Fitting an antibody to a DUF4250 protein

How does an antibody grip a surface where greasy side chains, charges and bare backbone lie side by side? That is the problem posed by this site on a DUF4250 domain-containing protein from Eubacteriales, made of loops and neighbouring helices. A binder has to cover the nonpolar parts while finding partners for the polar groups it buries.

The target: MIQRRFIMYQNIPNDPVMLLSFVNTQLRDYFTTLDLFCENFNVDRSELEEKLKSIDYEYNAATNQFV

The starting antibody Fv: VH: QVQLQESGPGLVKPSETLSLTCTVSGGSSSLRGPIWGWIRQPPGKGLEWIGSIQYPIGPFYNPSLKSRVTISVDTSKNQFSLKMNSMTAADTAVYYCARLQQYQDSFGSDNVSLLFAYWGQGTLVTVSS VL: QSALTQPPSVSGAPGQRVAISCTGSSAYIGAGYYVHWYQQLPRTAPKLLIYGNSKRASGVPDRFSGSQSGTSASLVITGLQPEDEADYFCQSFDQSTDESVFGTGTKVTVL

This is the structural model for those sequences.
Amino acid sequence: MIQRRFIMYQNIPNDPVMLLSFVNTQLRDYFTTLDLFCENFNVDRSELEEKLKSIDYEYNAATNQFV
Amino acid sequence: QVQLQESGPGLVKPSETLSLTCTVSGGSSSLRGPIWGWIRQPPGKGLEWIGSIQYPIGPFYNPSLKSRVTISVDTSKNQFSLKMNSMTAADTAVYYCARLQQYQDSFGSDNVSLLFAYWGQGTLVTVSS
Amino acid sequence: QSALTQPPSVSGAPGQRVAISCTGSSAYIGAGYYVHWYQQLPRTAPKLLIYGNSKRASGVPDRFSGSQSGTSASLVITGLQPEDEADYFCQSFDQSTDESVFGTGTKVTVL
């Protein structure tokens, strides 16, 4: 079983709380900006931001996290 | 914009090992996170994926080539490399490095694809005695 | 033996429509799989043209379009221009085997 090499292949979660955790982990560990994250995963930035705003999280560029 | 540049010998003798390096520059050029790939194209023919690597997770290879291919990353030089053992005339080709991207339709989609978003210019490798 | 088959060549006059098929087994095209397309101009590297079956890469004119149905994908060029003369490759990825597979390639000639 190849458990660890599929982390970057993981489907981007639909649930906003799981999505928050996924995105913030990727921003912390791999991508220095939200635009780089969105480019790598082919994600519409506005759609992502709207989905996380539905749980009262917004992107803070100074910390590179949704807070 | 990210830029990729292949470097290495243009001529390799039969049975020897090819060693190519791709230098990544421009943009946010960290090798940690994205998936990086090698593709080759024999003269006048189609494209063949050789293998890809995601640092620090590791490489994955075309099964038909896996026994003689090694892909690695050197983050201190912003480079990733291809080694291919036991070269033959059939391995004469232009070799490209590339940066991949993931694709899925929507959040929560069950299926993920990979595509080749940015390509190096390519380097011709001829295998001849 | 290629998993993704394309016609070797297609041709059209300027302003005409050409279509390039990419056919494979259900393991590479169909439900759960996505087809991407690349343009390779003479003596240059391939460049991403269409992704996710139908989405245009940045800067690609809207005369290029892609679609998928069954075990076949199609790239269509309308309003064919002399600069569209190139080789075109389809590509798929199989998540279960981690394999990337390119089609056999199609040369587009502008008459």

Every structure and outcome here is computed, and none rests on a binding measurement. H: and L: mark the antibody's heavy and light chains, each numbered sequentially, and residues without a prefix belong to the target. Each step makes its swaps on the reference, the best design so far.

1. Q: Is H:S109->M/H:V112->S harmful or helpful? A: Very harmful, the prediction says. Both positions lie in CDR-H3, and H:M109 keeps the backbone hydrogen bond to N11. H:S112 replaces valine's packing on N11 with a hydrogen bond and also touches Y9. Losing a nonpolar side chain may matter, but the contacts do not explain so large a drop.

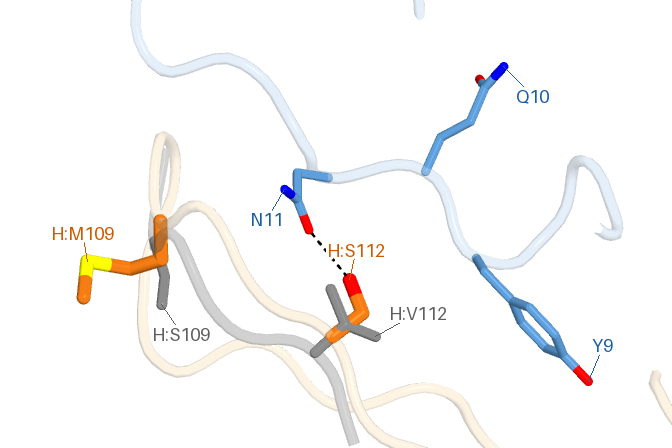
H:V112->S and H:S109->M beside Y9, Q10 and N11, with old side chains gray, new ones orange and target residues blue. Only one of the repeated predictions is pictured each time, with dashes for its possible hydrogen bonds; only those that persist from model to model count as bonds in the text.

2. Q: Good or bad for binding: H:R32->F/H:Q104->S/H:G108->S? A: Predicted to be very bad. In the reference, H:R32 in CDR-H1 hydrogen-bonds to the D29 backbone, while H:Q104 and H:G108 both bond to the I12 backbone. Phenylalanine cannot donate such a bond, and serine has less reach than glutamine and less flexibility than glycine. The variant cannot be placed reliably on the target, so any blame is guesswork.

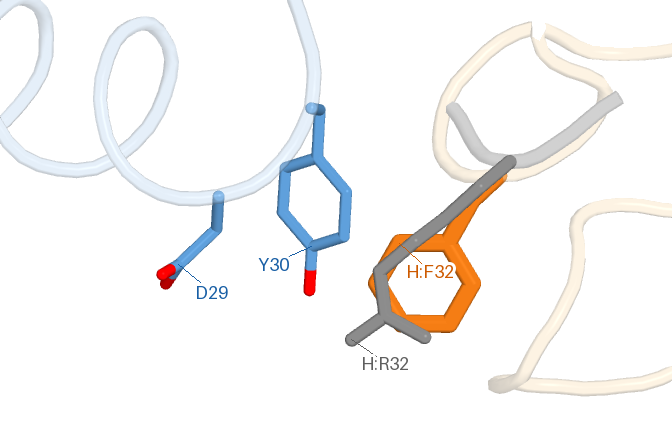
H:R32->F beside D29 and Y30.

3. Q: Where does H:F107->L/L:D98->H belong: stronger binder, weaker binder or no change? A: Weaker binder, as modelled. H:F107 in CDR-H3 fills a pocket lined by I12, N14, L19, V43, E47, L48 and K51. Leucine reaches only I12, N14 and K51, and H:Q104 loses its bond to I12. In CDR-L3, L:H98 gains packing on Y9, which probably cannot make up for an underfilled pocket.

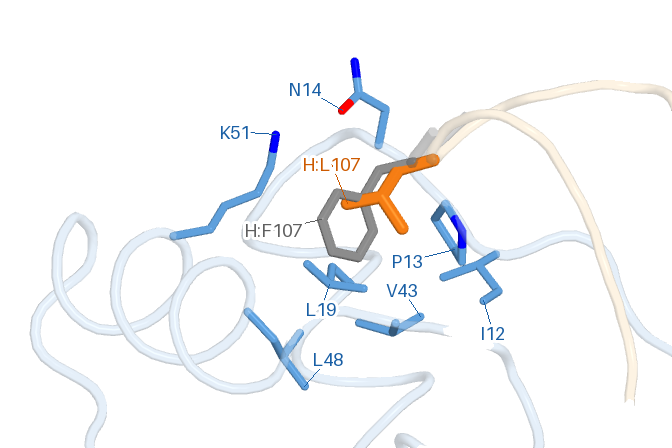
H:F107->L among I12, L19, V43, L48 and K51.

4. Q: Does H:P56->W/H:Q101->N/L:F93->Y compromise binding relative to the reference? A: No, it is a predicted improvement and becomes the reference. Proline in CDR-H2 only grazes Y30, whereas tryptophan hydrogen-bonds to it, and CDR-H1 gains contacts with Y30, F31 and T32. The shorter H:N101 keeps the bond to the E39 backbone but drops the one to N42, and L:Y93 still rests on Y9. The gains around Y30 plausibly outweigh lost bonds to D29, N11 and I12, though no swap is tested alone.

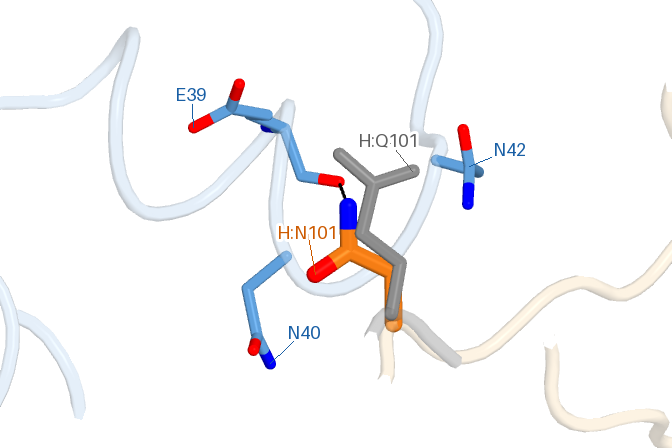
H:Q101->N beside E39, N40 and N42.

5. Q: Is H:S106->G/H:L115->M harmful or helpful? A: Helpful, by prediction, and both swaps carry forward. Neither of these new CDR-H3 residues touches the target consistently, so the effect may be indirect. Glycine could let the loop settle differently next to H:F107. H:Q104 does gain a bond to the F41 backbone, while H:Q102 loses one to N42.

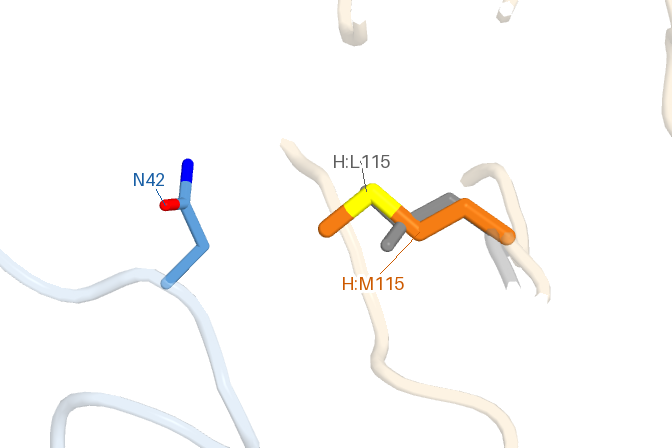
H:L115->M near N42.

6. Q: Good or bad for binding: H:N101->Q/H:F107->W/L:S96->N? A: Very bad, as computed. Tryptophan touches the same pocket residues as phenylalanine and adds a hydrogen bond to E47, but its bulk may shift the binder. H:Q101 moves its packing from N40 to E39, L:N96 loses serine's backbone bond to R5, and CDR-H1 loses contacts with F31 and T32.

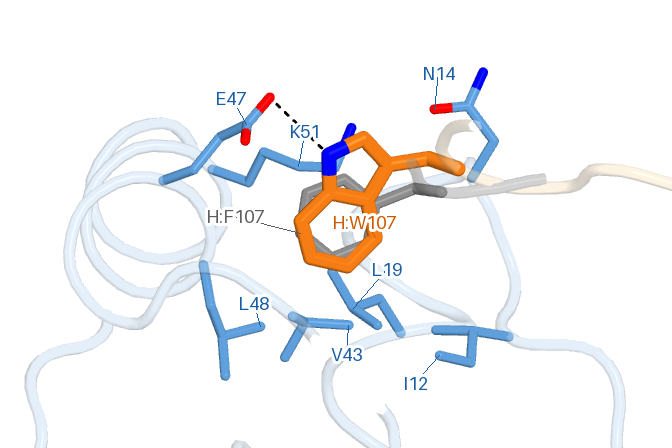
H:F107->W among I12, N14, L19, V43, E47, L48 and K51.

7. Q: Stronger binder, weaker binder or no change: H:P34->W/H:N101->T/L:D98->I? A: A weaker binder is predicted. H:W34 extends its CDR-H1 packing from F31 to L36, E39 and N40, but neighbouring serines lose contacts with Y30, F31 and T32. H:T101 trades the E39 backbone bond for a bond to N42. Isoleucine cannot keep L:D98's salt bridge to R5 or its bond to the M8 backbone, so the extra packing seems to come at a polar cost.

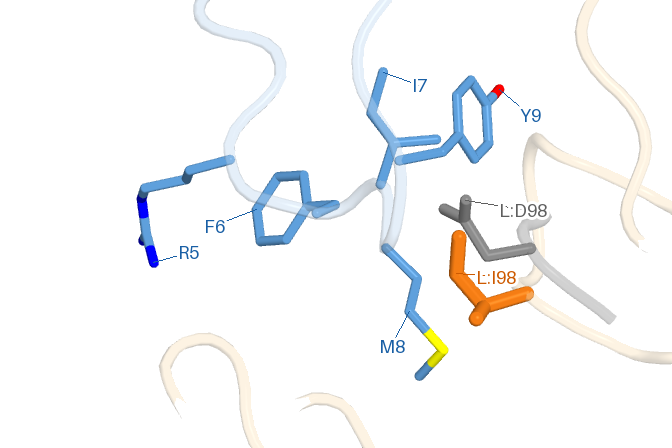
L:D98->I beside the target stretch from R5 to Y9.

8. Q: Does H:L100->Y/H:V112->D compromise binding? A: Yes, severely, in the prediction. H:100 in CDR-H3 only brushes N40 either way. H:D112 lies against Y9 as valine does, but a carboxylate is costly to shield from water, and CDR-H1 again loses contacts. Together with step 1, this suggests that H:112 prefers a nonpolar side chain.

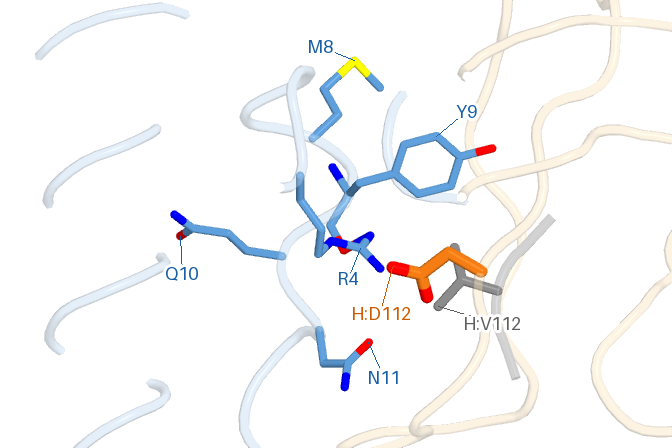
H:V112->D near M8, Y9, Q10 and N11.

9. Q: Is H:I57->L/H:N101->L/L:Y51->S harmful or helpful? A: Very harmful, it appears from the model. H:L57 in CDR-H2 keeps M8 but loses I7, and H:L101 has no polar side chain to bond to the E39 backbone. The framework swap at L:51 removes a faint contact with N42. CDR-L3 also loses both its backbone bond and its salt bridge to R5, so the damage looks widespread.

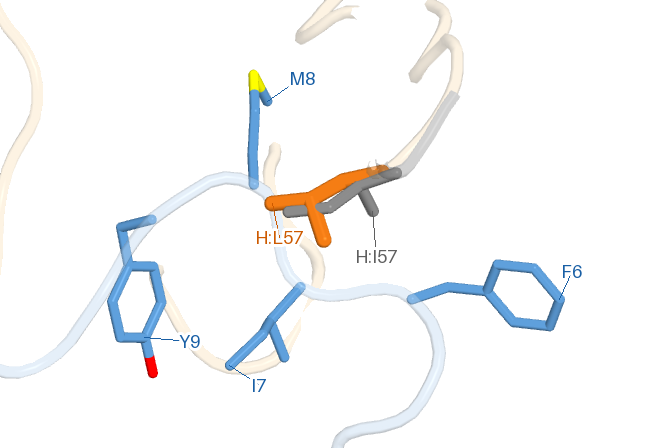
H:I57->L beside F6, I7, M8 and Y9.

10. Q: Good or bad for binding: H:W56->F/H:F60->W? A: Bad, by prediction. H:F56 still packs on Y30 but lacks the ring NH needed for a hydrogen bond. H:F60 in CDR-H2 covers F6, I7 and M8, while tryptophan makes no lasting contact, perhaps because it is too large. The binder shifts, gaining contacts at N11 and I12 and losing others at F31 and T32.

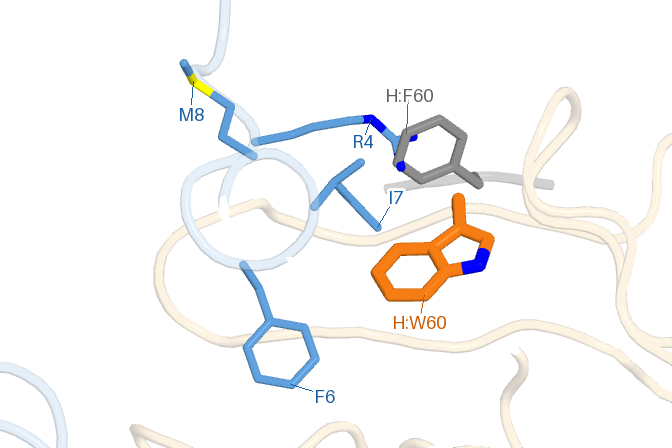
H:F60->W near R4, F6, I7 and M8.

11. Q: Where does H:R99->K/L:D98->Q belong: stronger binder, weaker binder or no change? A: Stronger binder, as modelled, and it is the new reference. Two salt bridges disappear, from H:R99 in CDR-H3 to E39 and from L:D98 to R5. Instead, H:K99 hydrogen-bonds to N40, and L:Q98 bonds to the backbone of both F6 and M8. Glutamine's amide can donate and accept hydrogen bonds, which may suit bare backbone better than a carboxylate does.

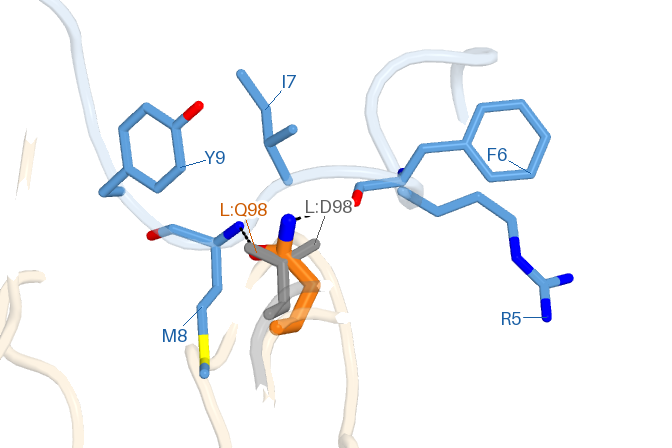
L:D98->Q beside the target stretch from R5 to Y9.

12. Q: Does H:N101->R/H:M115->L/L:Q98->D compromise binding? A: Yes, it is expected to. H:R101 keeps the E39 backbone bond and adds a salt bridge, but H:K99 loses its bond to N40. H:L115 gives up the packing on N42 that methionine makes in this reference, and L:D98 loses the F6 backbone bond. The new charge pair apparently does not repay these losses.

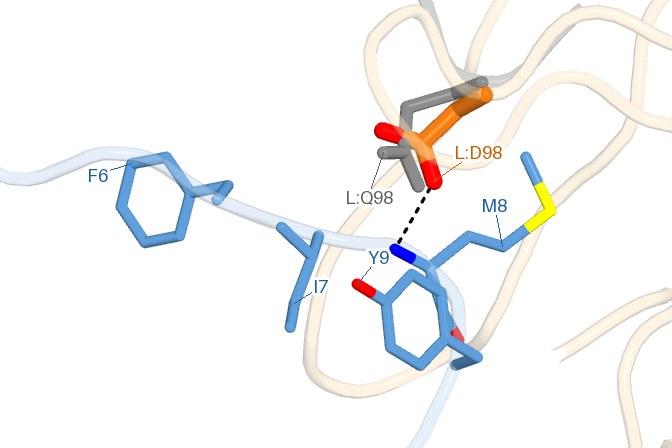
L:Q98->D beside F6, I7, M8 and Y9.

13. Q: Is H:I57->F/H:S109->N harmful or helpful? A: Neither, according to the prediction, so the reference stays. H:F57 keeps M8 and exchanges R5 and I7 for Q10, while H:F60 picks up I7. H:N109 loses the backbone bond to N11. That bond may be dispensable, or the rearranged packing may offset its loss.

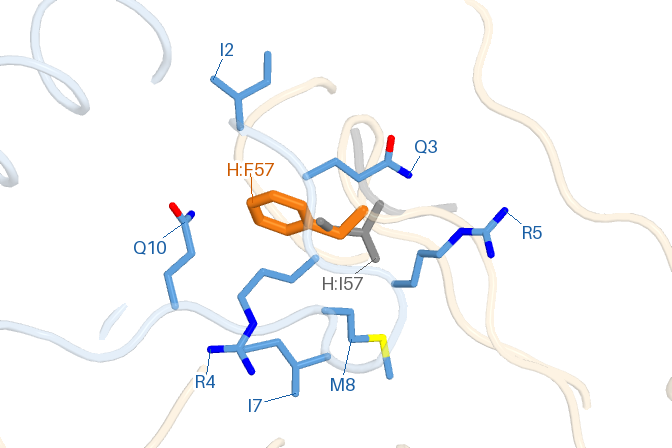
H:I57->F near R5, I7, M8 and Q10.

14. Q: Good or bad for binding: H:S30->T/H:F60->P/H:F107->T? A: Predicted to be very bad. H:T30 loses the backbone pairing with Y30, and H:P60 keeps M8 but loses F6. H:T107 hydrogen-bonds to N14 and K51 yet no longer reaches V43, E47 or L48. Polar bonds at the rim seem a poor substitute for a ring filling the pocket.

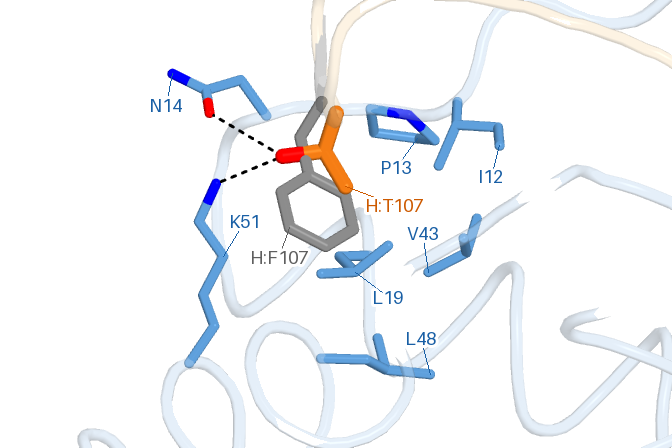
H:F107->T among I12, N14, L19, V43, L48 and K51.

15. Q: Stronger binder, weaker binder or no change: H:G108->P/H:Y118->P? A: Weaker binder, as computed. Proline has no backbone NH to donate, and H:P108 packs on N14 in place of glycine's backbone bond to I12. At the end of CDR-H3, H:P118 loses tyrosine's hydrogen bond and packing with E39. H:N101 and H:S109 lose bonds too, suggesting a disturbed loop.

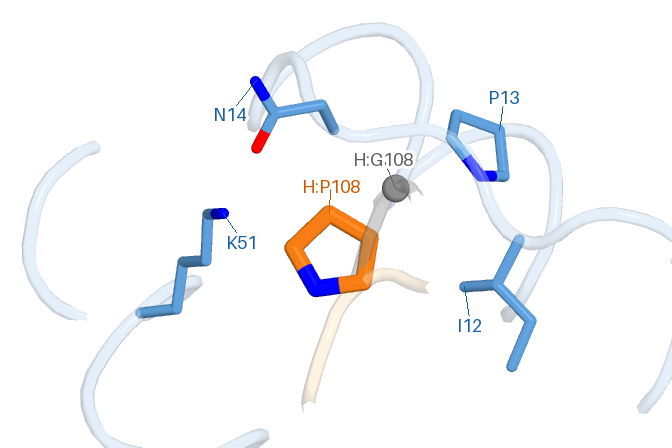
H:G108->P beside I12, P13, N14 and K51.

16. Q: Does H:Y103->W/H:Y118->W compromise binding? A: No, it is predicted to roughly match the reference, which stays. H:W103 in CDR-H3 packs on N42 as tyrosine does. H:W118 loses packing on E39 but keeps a hydrogen bond to it, presumably through the ring NH. Both positions seem to tolerate a larger aromatic.

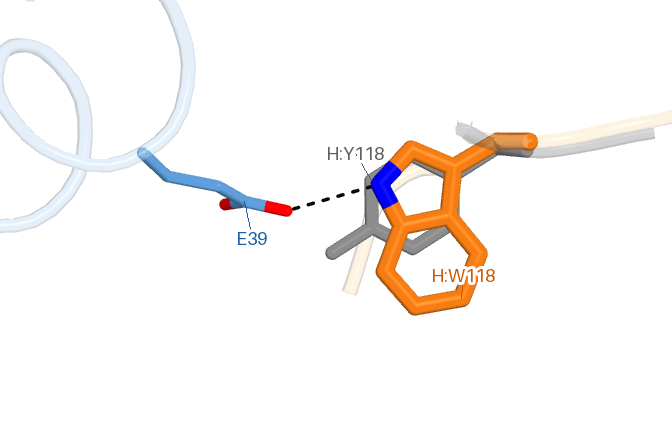
H:Y118->W beside E39.

17. Q: Is H:W56->P/L:F93 restored by L:Y93->F/L:Q98->D harmful or helpful? A: Harmful, the prediction says. All three swaps bring back starting residues. H:P56 loses the bond to Y30, and CDR-H1 loses contacts with Y30 and T32, while L:F93 still packs on Y9. L:D98 regains its salt bridge to R5 and bonds to Y9 but gives up the F6 and M8 backbone. This fits the readings of steps 4 and 11 without isolating a cause.

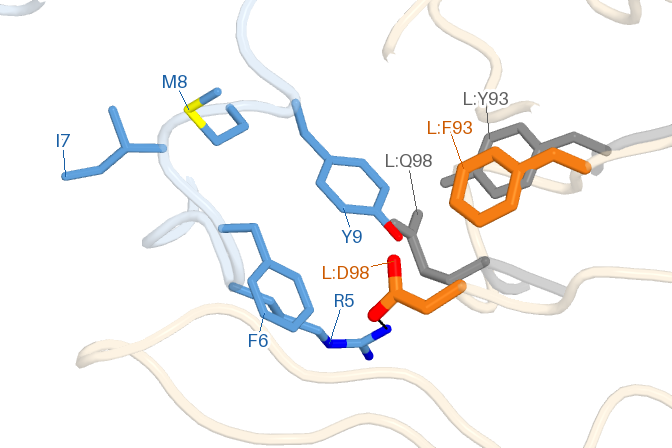
L:Q98->D and L:Y93->F beside the target stretch from R5 to Y9.

The best design comes from step 11. It carries H:P56->W/H:R99->K/H:Q101->N/H:S106->G/H:L115->M/L:F93->Y/L:D98->Q, has a confidently modelled interface and is predicted to bind far better than the start.

Its sequence: VH: QVQLQESGPGLVKPSETLSLTCTVSGGSSSLRGPIWGWIRQPPGKGLEWIGSIQYWIGPFYNPSLKSRVTISVDTSKNQFSLKMNSMTAADTAVYYCAKLNQYQDGFGSDNVSLMFAYWGQGTLVTVSS VL: QSALTQPPSVSGAPGQRVAISCTGSSAYIGAGYYVHWYQQLPRTAPKLLIYGNSKRASGVPDRFSGSQSGTSASLVITGLQPEDEADYFCQSYDQSTQESVFGTGTKVTVL

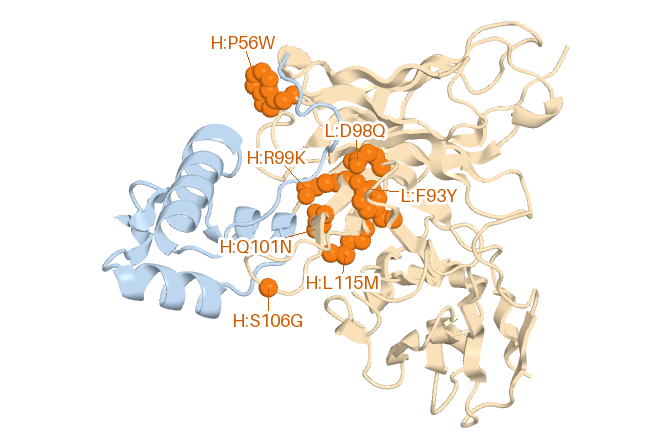
The final complex, with the target pale blue, the binder pale orange and side chains that differ from the start as orange spheres.

So what does this target want? Swaps always come in groups, so each preference is an inference. The predictions favor phenylalanine at H:107, in the pocket around I12, L19, V43 and L48, with glycine at H:108 pairing with the I12 backbone. The stretch from F6 to Y9 favors nonpolar cover from H:F60, H:V112 and isoleucine or phenylalanine at H:57, plus a neutral amide at L:98 for its backbone. Y30 favors tryptophan at H:56, with CDR-H1 lying along Y30 to T32. Around E39 and N40, the favored set is H:K99, the short amide H:N101 and an aromatic hydrogen-bond donor at H:118.

The predictions argue against resizing H:107 or H:60, making H:112 polar, putting prolines at H:108 and H:118, and pursuing salt bridges at the expense of well-placed hydrogen bonds.